Interviewer: The target is a bacterial tautomerase cis-CaaD-like domain-containing protein, with this sequence: MPVYIVYAAVDRLSPGVKEVVARAITDAHRDLTGTNSFLAQIRFQEHEAGDVFHGGVRSTSDSIFVHGLNRLGRAPDVKRRLTERIVRDVAMAVSMPTRDVWVYIDELPATQMAEYGHILPEPGKEAEWLDRLPAADRDYMEAFSARGRARS

The starting minibinder is: GERELRRIHNAADSAIDTILDLLDRYGDDGDLAEDLERLFAAALRIANLSTRALMGVKEARRQRQQ

Backbone model:
Amino acid sequence: MPVYIVYAAVDRLSPGVKEVVARAITDAHRDLTGTNSFLAQIRFQEHEAGDVFHGGVRSTSDSIFVHGLNRLGRAPDVKRRLTERIVRDVAMAVSMPTRDVWVYIDELPATQMAEYGHILPEPGKEAEWLDRLPAADRDYMEAFSARGRARS
Amino acid sequence: GERELRRIHNAADSAIDTILDLLDRYGDDGDLAEDLERLFAAALRIANLSTRALMGVKEARRQRQQ
Repeated sequence: MPVYIVYAAVDRLSPGVKEVVARAITDAHRDLTGTNSFLAQIRFQEHEAGDVFHGGVRSTSDSIFVHGLNRLGRAPDVKRRLTERIVRDVAMAVSMPTRDVWVYIDELPATQMAEYGHILPEPGKEAEWLDRLPAADRDYMEAFSARGRARS
Repeated sequence: GERELRRIHNAADSAIDTILDLLDRYGDDGDLAEDLERLFAAALRIANLSTRALMGVKEARRQRQQ
């Protein structure tokens, strides 16, 4: 149930590397929160090279920014471990030092978030939420999981 | 040249797809999975180095035209 937006310079991430980054963030979120992988969406937003400034100066370093939109209610330790895991795994996927991967996670009340046309459940109540959905919606969601396994 | 870098980039990107498929099929075979992970890391490194090199070539050309 998260959305993560990965910001990178145009052409910096090949299609294959994008798949690895998306898988890394999805797996990190599943492993640390227990959320099913088909509930995670990863988006890429590209910007012009040279549009990043550090300390008021145009940056010449390679960098990646990950902005996460998650549900409120998880323990601080879980959030810290999730953030650290995303930093490490994205840095490996894009071949850069961890210092150049920035990860910010924003949190929202689940009642302010909608996915697949439905208001989100509180963290940990995903199974009951899925059981209450129309079967067509569950089948649509699970198709993403099947595609991931078939692709794998 | 730039053409060769694009070929290297495309080859590495294609290799990533293949290795991901193999890891999903053979991920439970400990020794094979470990070797596939090493190949995967190499392919990722080549893909990322080639995109950095391509970006550098484009930047250098742009600066000479100014």

Designer: All structures and outcomes here are computed predictions, not measurements, and real binding may differ.

Interviewer: What happens with L44M, on the binder's second helix?

Designer: It gives a predicted loss. The binder's Leu44 rests against the target's Val20, but with methionine the binder can no longer be placed reliably. Both side chains are hydrophobic, so the difference may be shape, methionine being longer and unbranched. The starting design remains the baseline.

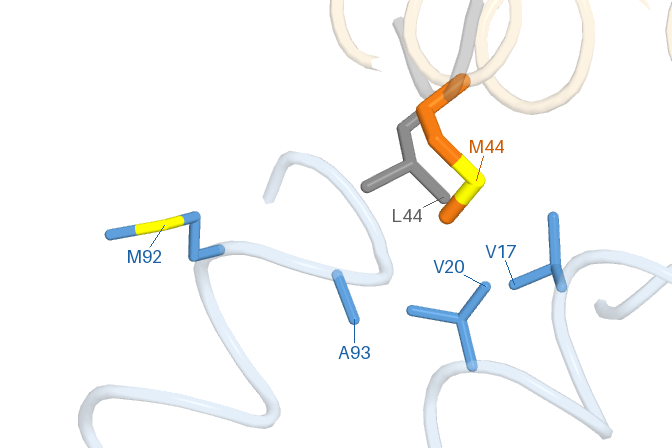
L44M beside target Val17, Val20, Met92 and Ala93, with the old side chain gray, the new one orange and target residues blue. Dashes in these pictures mark polar contacts in a single prediction; the description keeps to bonds found in a majority of the models.

Interviewer: And T51A, further along that helix?

Designer: That brings a large predicted gain and becomes the baseline. The binder's Thr51 lies against the target's Arg12 and hydrogen bonds to its backbone, whereas alanine only grazes target Asp11 and Arg12. Losing those contacts doesn't explain the gain, but a smaller side chain may let this target loop settle more comfortably. Alanine also suits a helix better than threonine does.

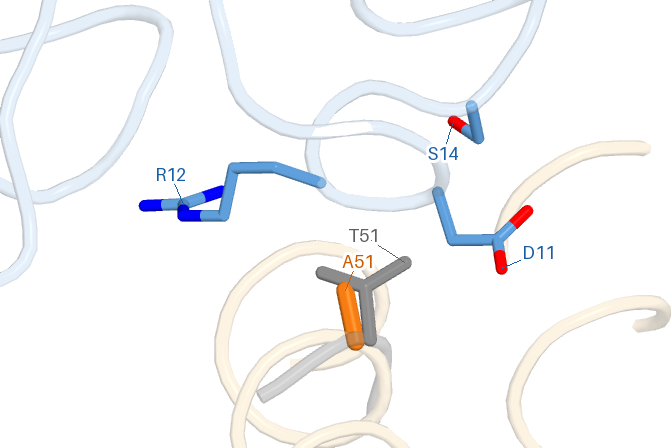
T51A with target Asp11, Arg12 and Ser14.

Interviewer: With that alanine in place, how does M55Q fare?

Designer: The prediction is a loss. Like the binder's Met55, glutamine leans on the target's Arg12, and it adds a hydrogen bond to the backbone of target Val10. However, binder Arg52 loses its bond to the backbone of target Val94. The new bond may not repay that, or the cost of taking a polar amide out of water.

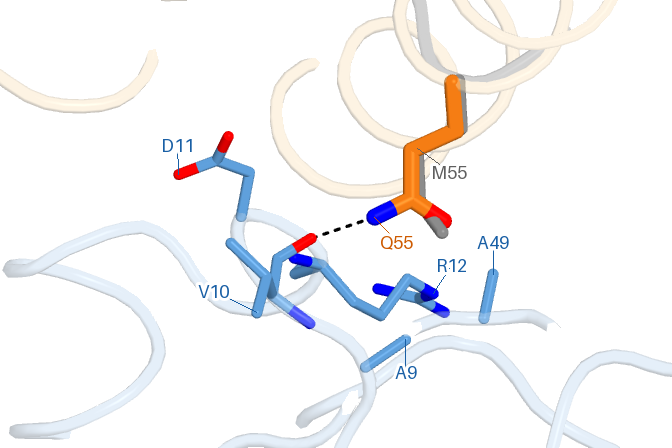
M55Q with target Val10, Asp11 and Arg12.

Interviewer: What about A51Q?

Designer: A large predicted loss. The binder's Ala51 just brushes the target's Asp11 and Arg12, and the glutamine variant has no dependable bound arrangement. Since threonine also does worse than alanine, I infer that there is very little room between the helix and the loop here.

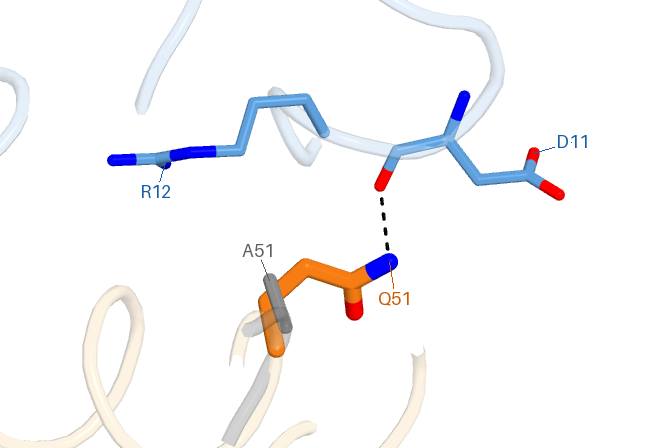
A51Q next to target Asp11 and Arg12.

Interviewer: Over on the first helix, what does I16Q do?

Designer: It causes a large predicted loss. The binder's Ile16 sits against Gly16 in a target helix, and with glutamine the position of the binder becomes uncertain. Glycine has no side chain, so it leaves a shallow patch that a hydrophobic group can cover. A polar amide is probably a poor cover for it.

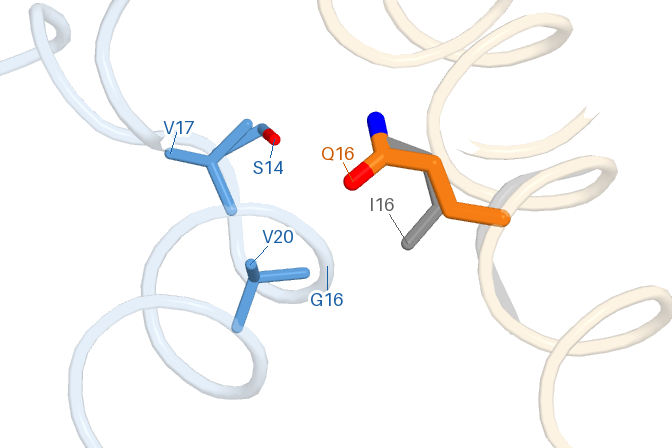
I16Q laid onto the baseline's pose, with target Ser14, Gly16, Val17 and Val20.

Interviewer: How does N48V, on the second helix, compare with the baseline?

Designer: Here too the predicted loss is large. The binder's Asn48 hydrogen bonds to the target's Arg12, Ser95 and Ala93 backbone, while fitting against target Val94 and Ser95. The valine variant yields no trustworthy complex. Asparagine's amide can both donate and accept hydrogen bonds, and valine's side chain does neither, which likely accounts for the result.

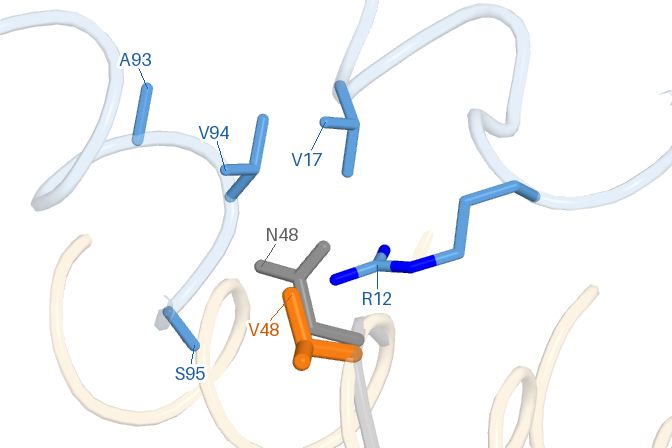
N48V laid onto the baseline's pose, with target Arg12, Ala93, Val94 and Ser95.

Interviewer: What is the outcome for M55K?

Designer: A large loss is predicted. The baseline holds its Met55 against the target's Arg12, while the lysine variant cannot be positioned with any certainty. Lysine would bring a positive charge close to that arginine, so repulsion is one plausible contributor.

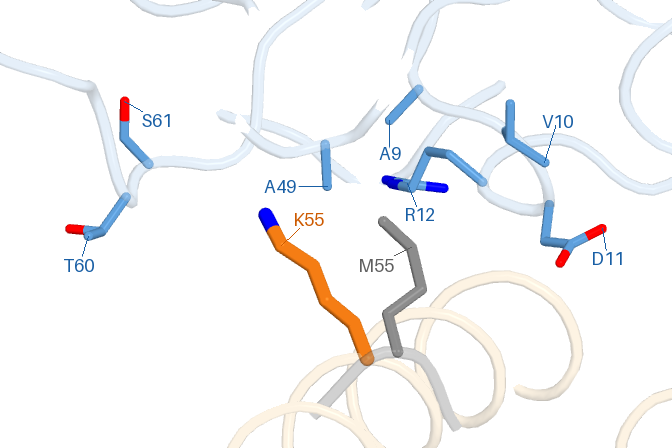
M55K with target Val10, Asp11, Arg12, Thr60 and Ser61.

Interviewer: And the opposite charge, M55D?

Designer: That is also a large predicted loss, again without a reliable complex to inspect. Repulsion from the target's Arg12 therefore can't be the whole story at this position. Both charges do badly and neutral glutamine does less badly, which suggests that the site prefers a long, nonpolar side chain along the arginine. The binder keeps Met55.

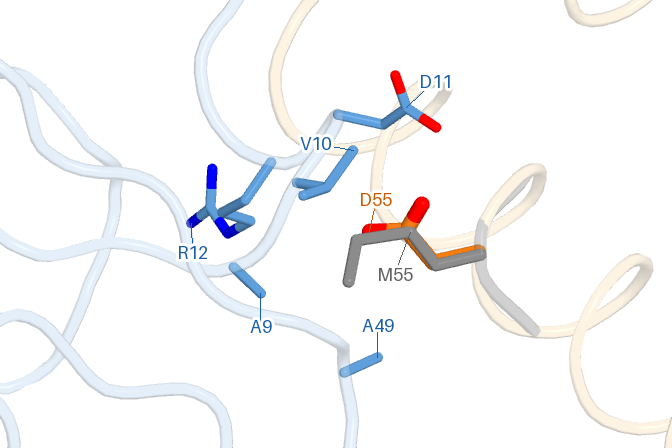
M55D laid onto the baseline's pose, with target Val10, Asp11 and Arg12.

Interviewer: Where does N48S land?

Designer: It comes out as a predicted loss. Serine keeps a hydrogen bond to the target's Arg12 and makes one to the backbone of target Val94, but lacks asparagine's bonds to target Ala93 and Ser95. Binder Arg52 also lets go of the target backbone at Val94 and Ser95, and binder Leu44 shifts from target Val20 to Ala93. A short hydroxyl seems to do only part of the amide's job.

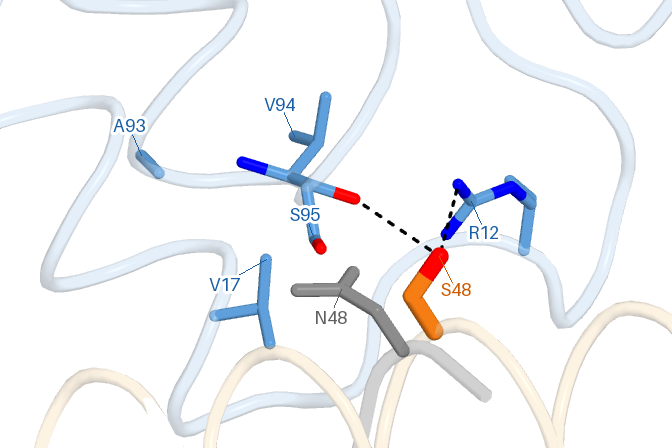
N48S among target Arg12, Ala93, Val94 and Ser95.

Interviewer: One helical turn along, what does R52N give?

Designer: A predicted loss. The binder's Arg52 forms a salt bridge with target Asp62 and reaches the backbone of target Val94 and Ser95, though it lies against the similarly charged target Arg12. Asparagine hydrogen bonds to the target's Arg12 and Asp62 instead. In this baseline, removing the repulsion apparently doesn't make up for the salt bridge and backbone bonds.

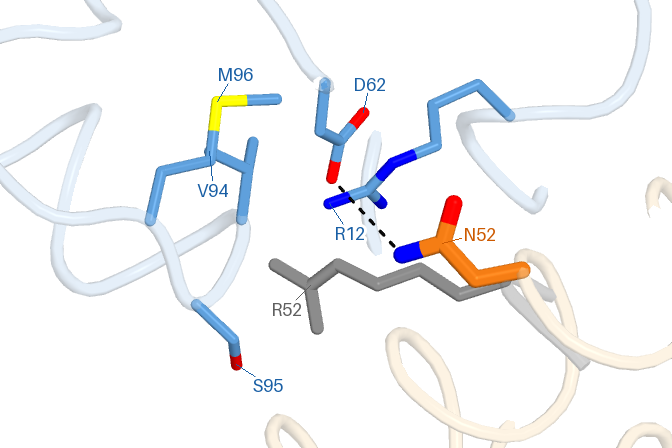
R52N with target Arg12, Asp62, Val94 and Ser95.

Interviewer: Back on the first helix, what about D17F?

Designer: This is a predicted gain, and it is carried forward. The binder's Asp17 puts a negative charge near the target's Glu19. Phenylalanine removes that charge and lies across target Pro15, Gly16 and Glu19. Relief of repulsion and added nonpolar contact could both help, and this substitution doesn't separate them.

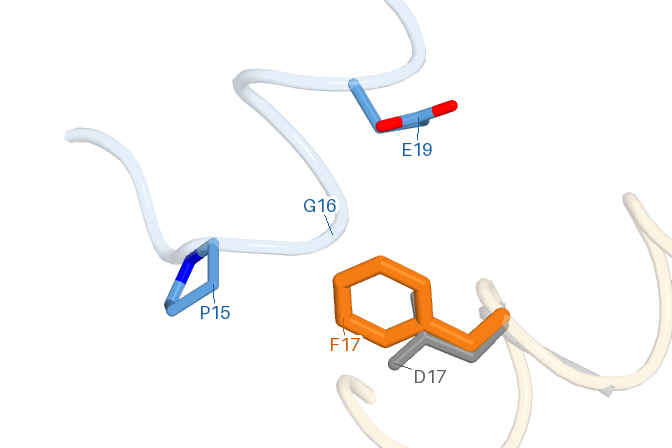
D17F beside target Pro15, Gly16 and Glu19.

Interviewer: How does L44V do against that baseline?

Designer: The prediction is essentially unchanged. The binder's Leu44 touches target Val20, while valine touches target Ala93 instead. Given the loss with methionine, a compact, branched hydrophobic side chain may be what suits this spot. Leucine stays.

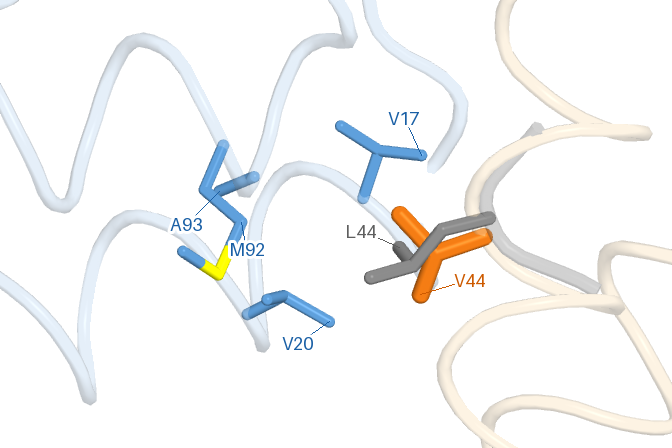
L44V with target Val17, Val20, Met92 and Ala93.

Interviewer: And D21A, on the first helix?

Designer: Neither a gain nor a loss is predicted. The binder's Asp21 only skims the target's Arg151, and alanine has no lasting contact. Binder Arg52 loses some close contact with target Asp62, without evident cost. Position 21 looks peripheral, and the substitution isn't kept.

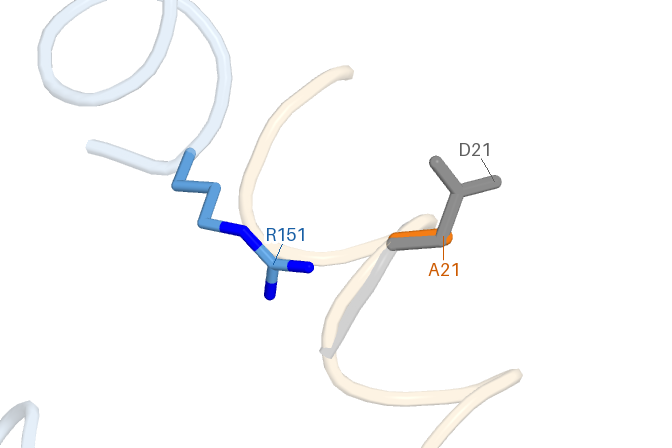
D21A near target Arg151.

Interviewer: What does F40M do on the second helix?

Designer: It produces a predicted gain and joins the baseline. The binder's Phe40 and its replacement both rest on the target's Val20, while binder Asn48 picks up a hydrogen bond to the backbone of target Val94. A flexible chain in place of a rigid ring may let the helix seat better, though the local contact alone doesn't show why.

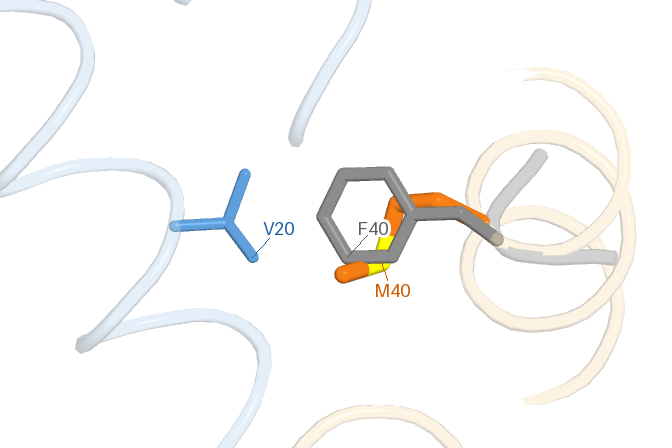
F40M beside target Val20.

Interviewer: How does R52N compare when it is made on this baseline?

Designer: This time the prediction is about level. The binder's Arg52 still has its salt bridge to target Asp62, while asparagine touches and hydrogen bonds to target Arg12. In this baseline the arginine already lacks its bonds to the backbone of target Val94 and Ser95, so there may be less to lose than before. Arginine stays, but its value seems to depend on the rest of the binder.

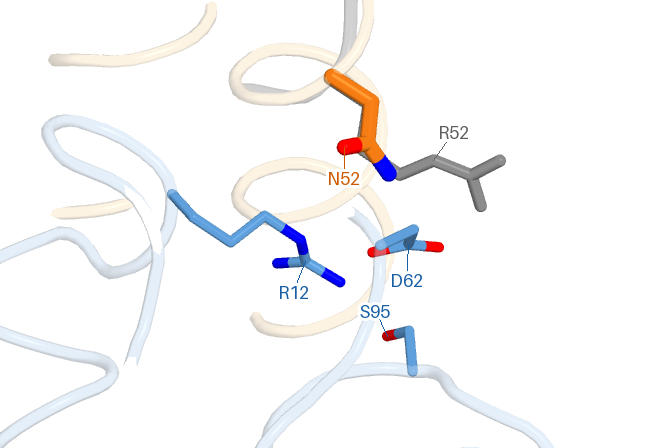
R52N with target Arg12, Asp62 and Ser95.

Interviewer: What about R25F, on the first helix?

Designer: It makes no appreciable predicted difference. The binder's Arg25 has no consistent partner on the target, and phenylalanine reaches target Arg151. That residue is near the end of the target sequence and may be too mobile to offer much. The baseline stands.

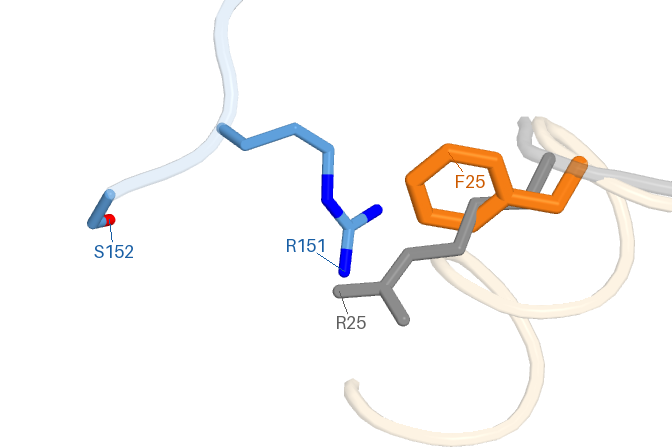
R25F near target Arg151 and Ser152.

Interviewer: And next door, D24R?

Designer: The variant is predicted to roughly match the baseline, so it isn't adopted. The binder's Asp24 forms a salt bridge with target Arg23. Arginine gives that up, but lies against target Arg151 and hydrogen bonds to its backbone. Either the exchange is even or neither interaction contributes much.

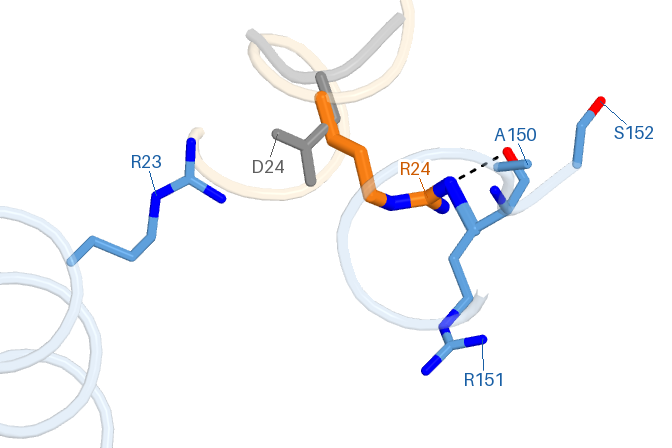
D24R with target Arg23, Ala150, Arg151 and Ser152.

Interviewer: On the second helix, how does M40Q turn out?

Designer: It is a predicted tie, and methionine stays. The binder's Met40 sits against target Val20, which glutamine hardly reaches, while binder Leu44 gains contact with target Val17. Since a polar chain does about as well, the earlier gain here may owe more to removing the ring than to methionine's hydrophobicity.

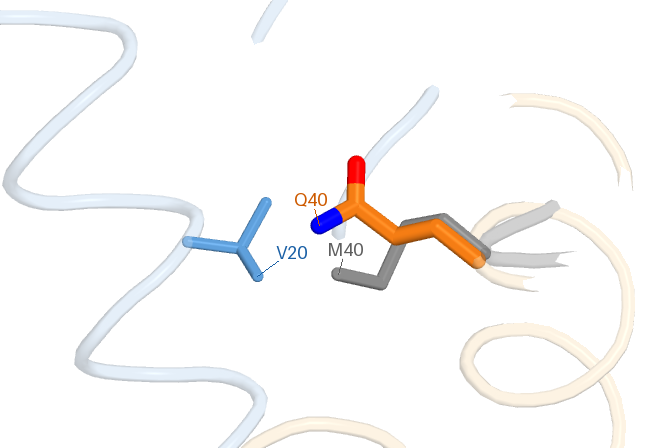
M40Q beside target Val20.

Interviewer: Which design comes out best overall?

Designer: The one carrying D17F/F40M/T51A, a large predicted gain over the start, with a confidently modelled interface. Its sequence is: GERELRRIHNAADSAIFTILDLLDRYGDDGDLAEDLERLMAAALRIANLSARALMGVKEARRQRQQ

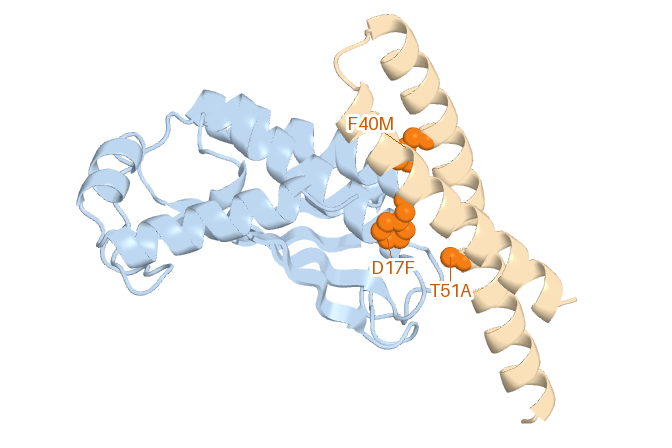
The whole final complex, with the target pale blue, the binder pale orange and the side chains of D17F/F40M/T51A as orange spheres.

Interviewer: So what does this target want from a binder?

Designer: The predictions favor nonpolar cover for the target helix running from Pro15 to Arg23. On the binder, that means hydrophobic Ile16, phenylalanine rather than an acid at 17, and a branched leucine or valine at 44, with a flexible side chain rather than a ring at 40.

Around the target's Arg12 and its Ala93 to Ser95 stretch, they favor the hydrogen-bonding amide of binder Asn48, a very small residue at 51 and nonpolar methionine at 55. Binder Arg52 pairs with target Asp62, though its advantage depends on context. Binder Asp13, Leu20 and Lys58 also meet the target, at Ser14, Val20 and Asp11 respectively, but no variant tests them.

The substitutions to avoid, by these predictions, are glutamine at binder position 16 or 51, valine or serine at 48, methionine at 44, and a polar or especially a charged residue at 55. Those at 21, 24 and 25 make little difference, even when they add a contact.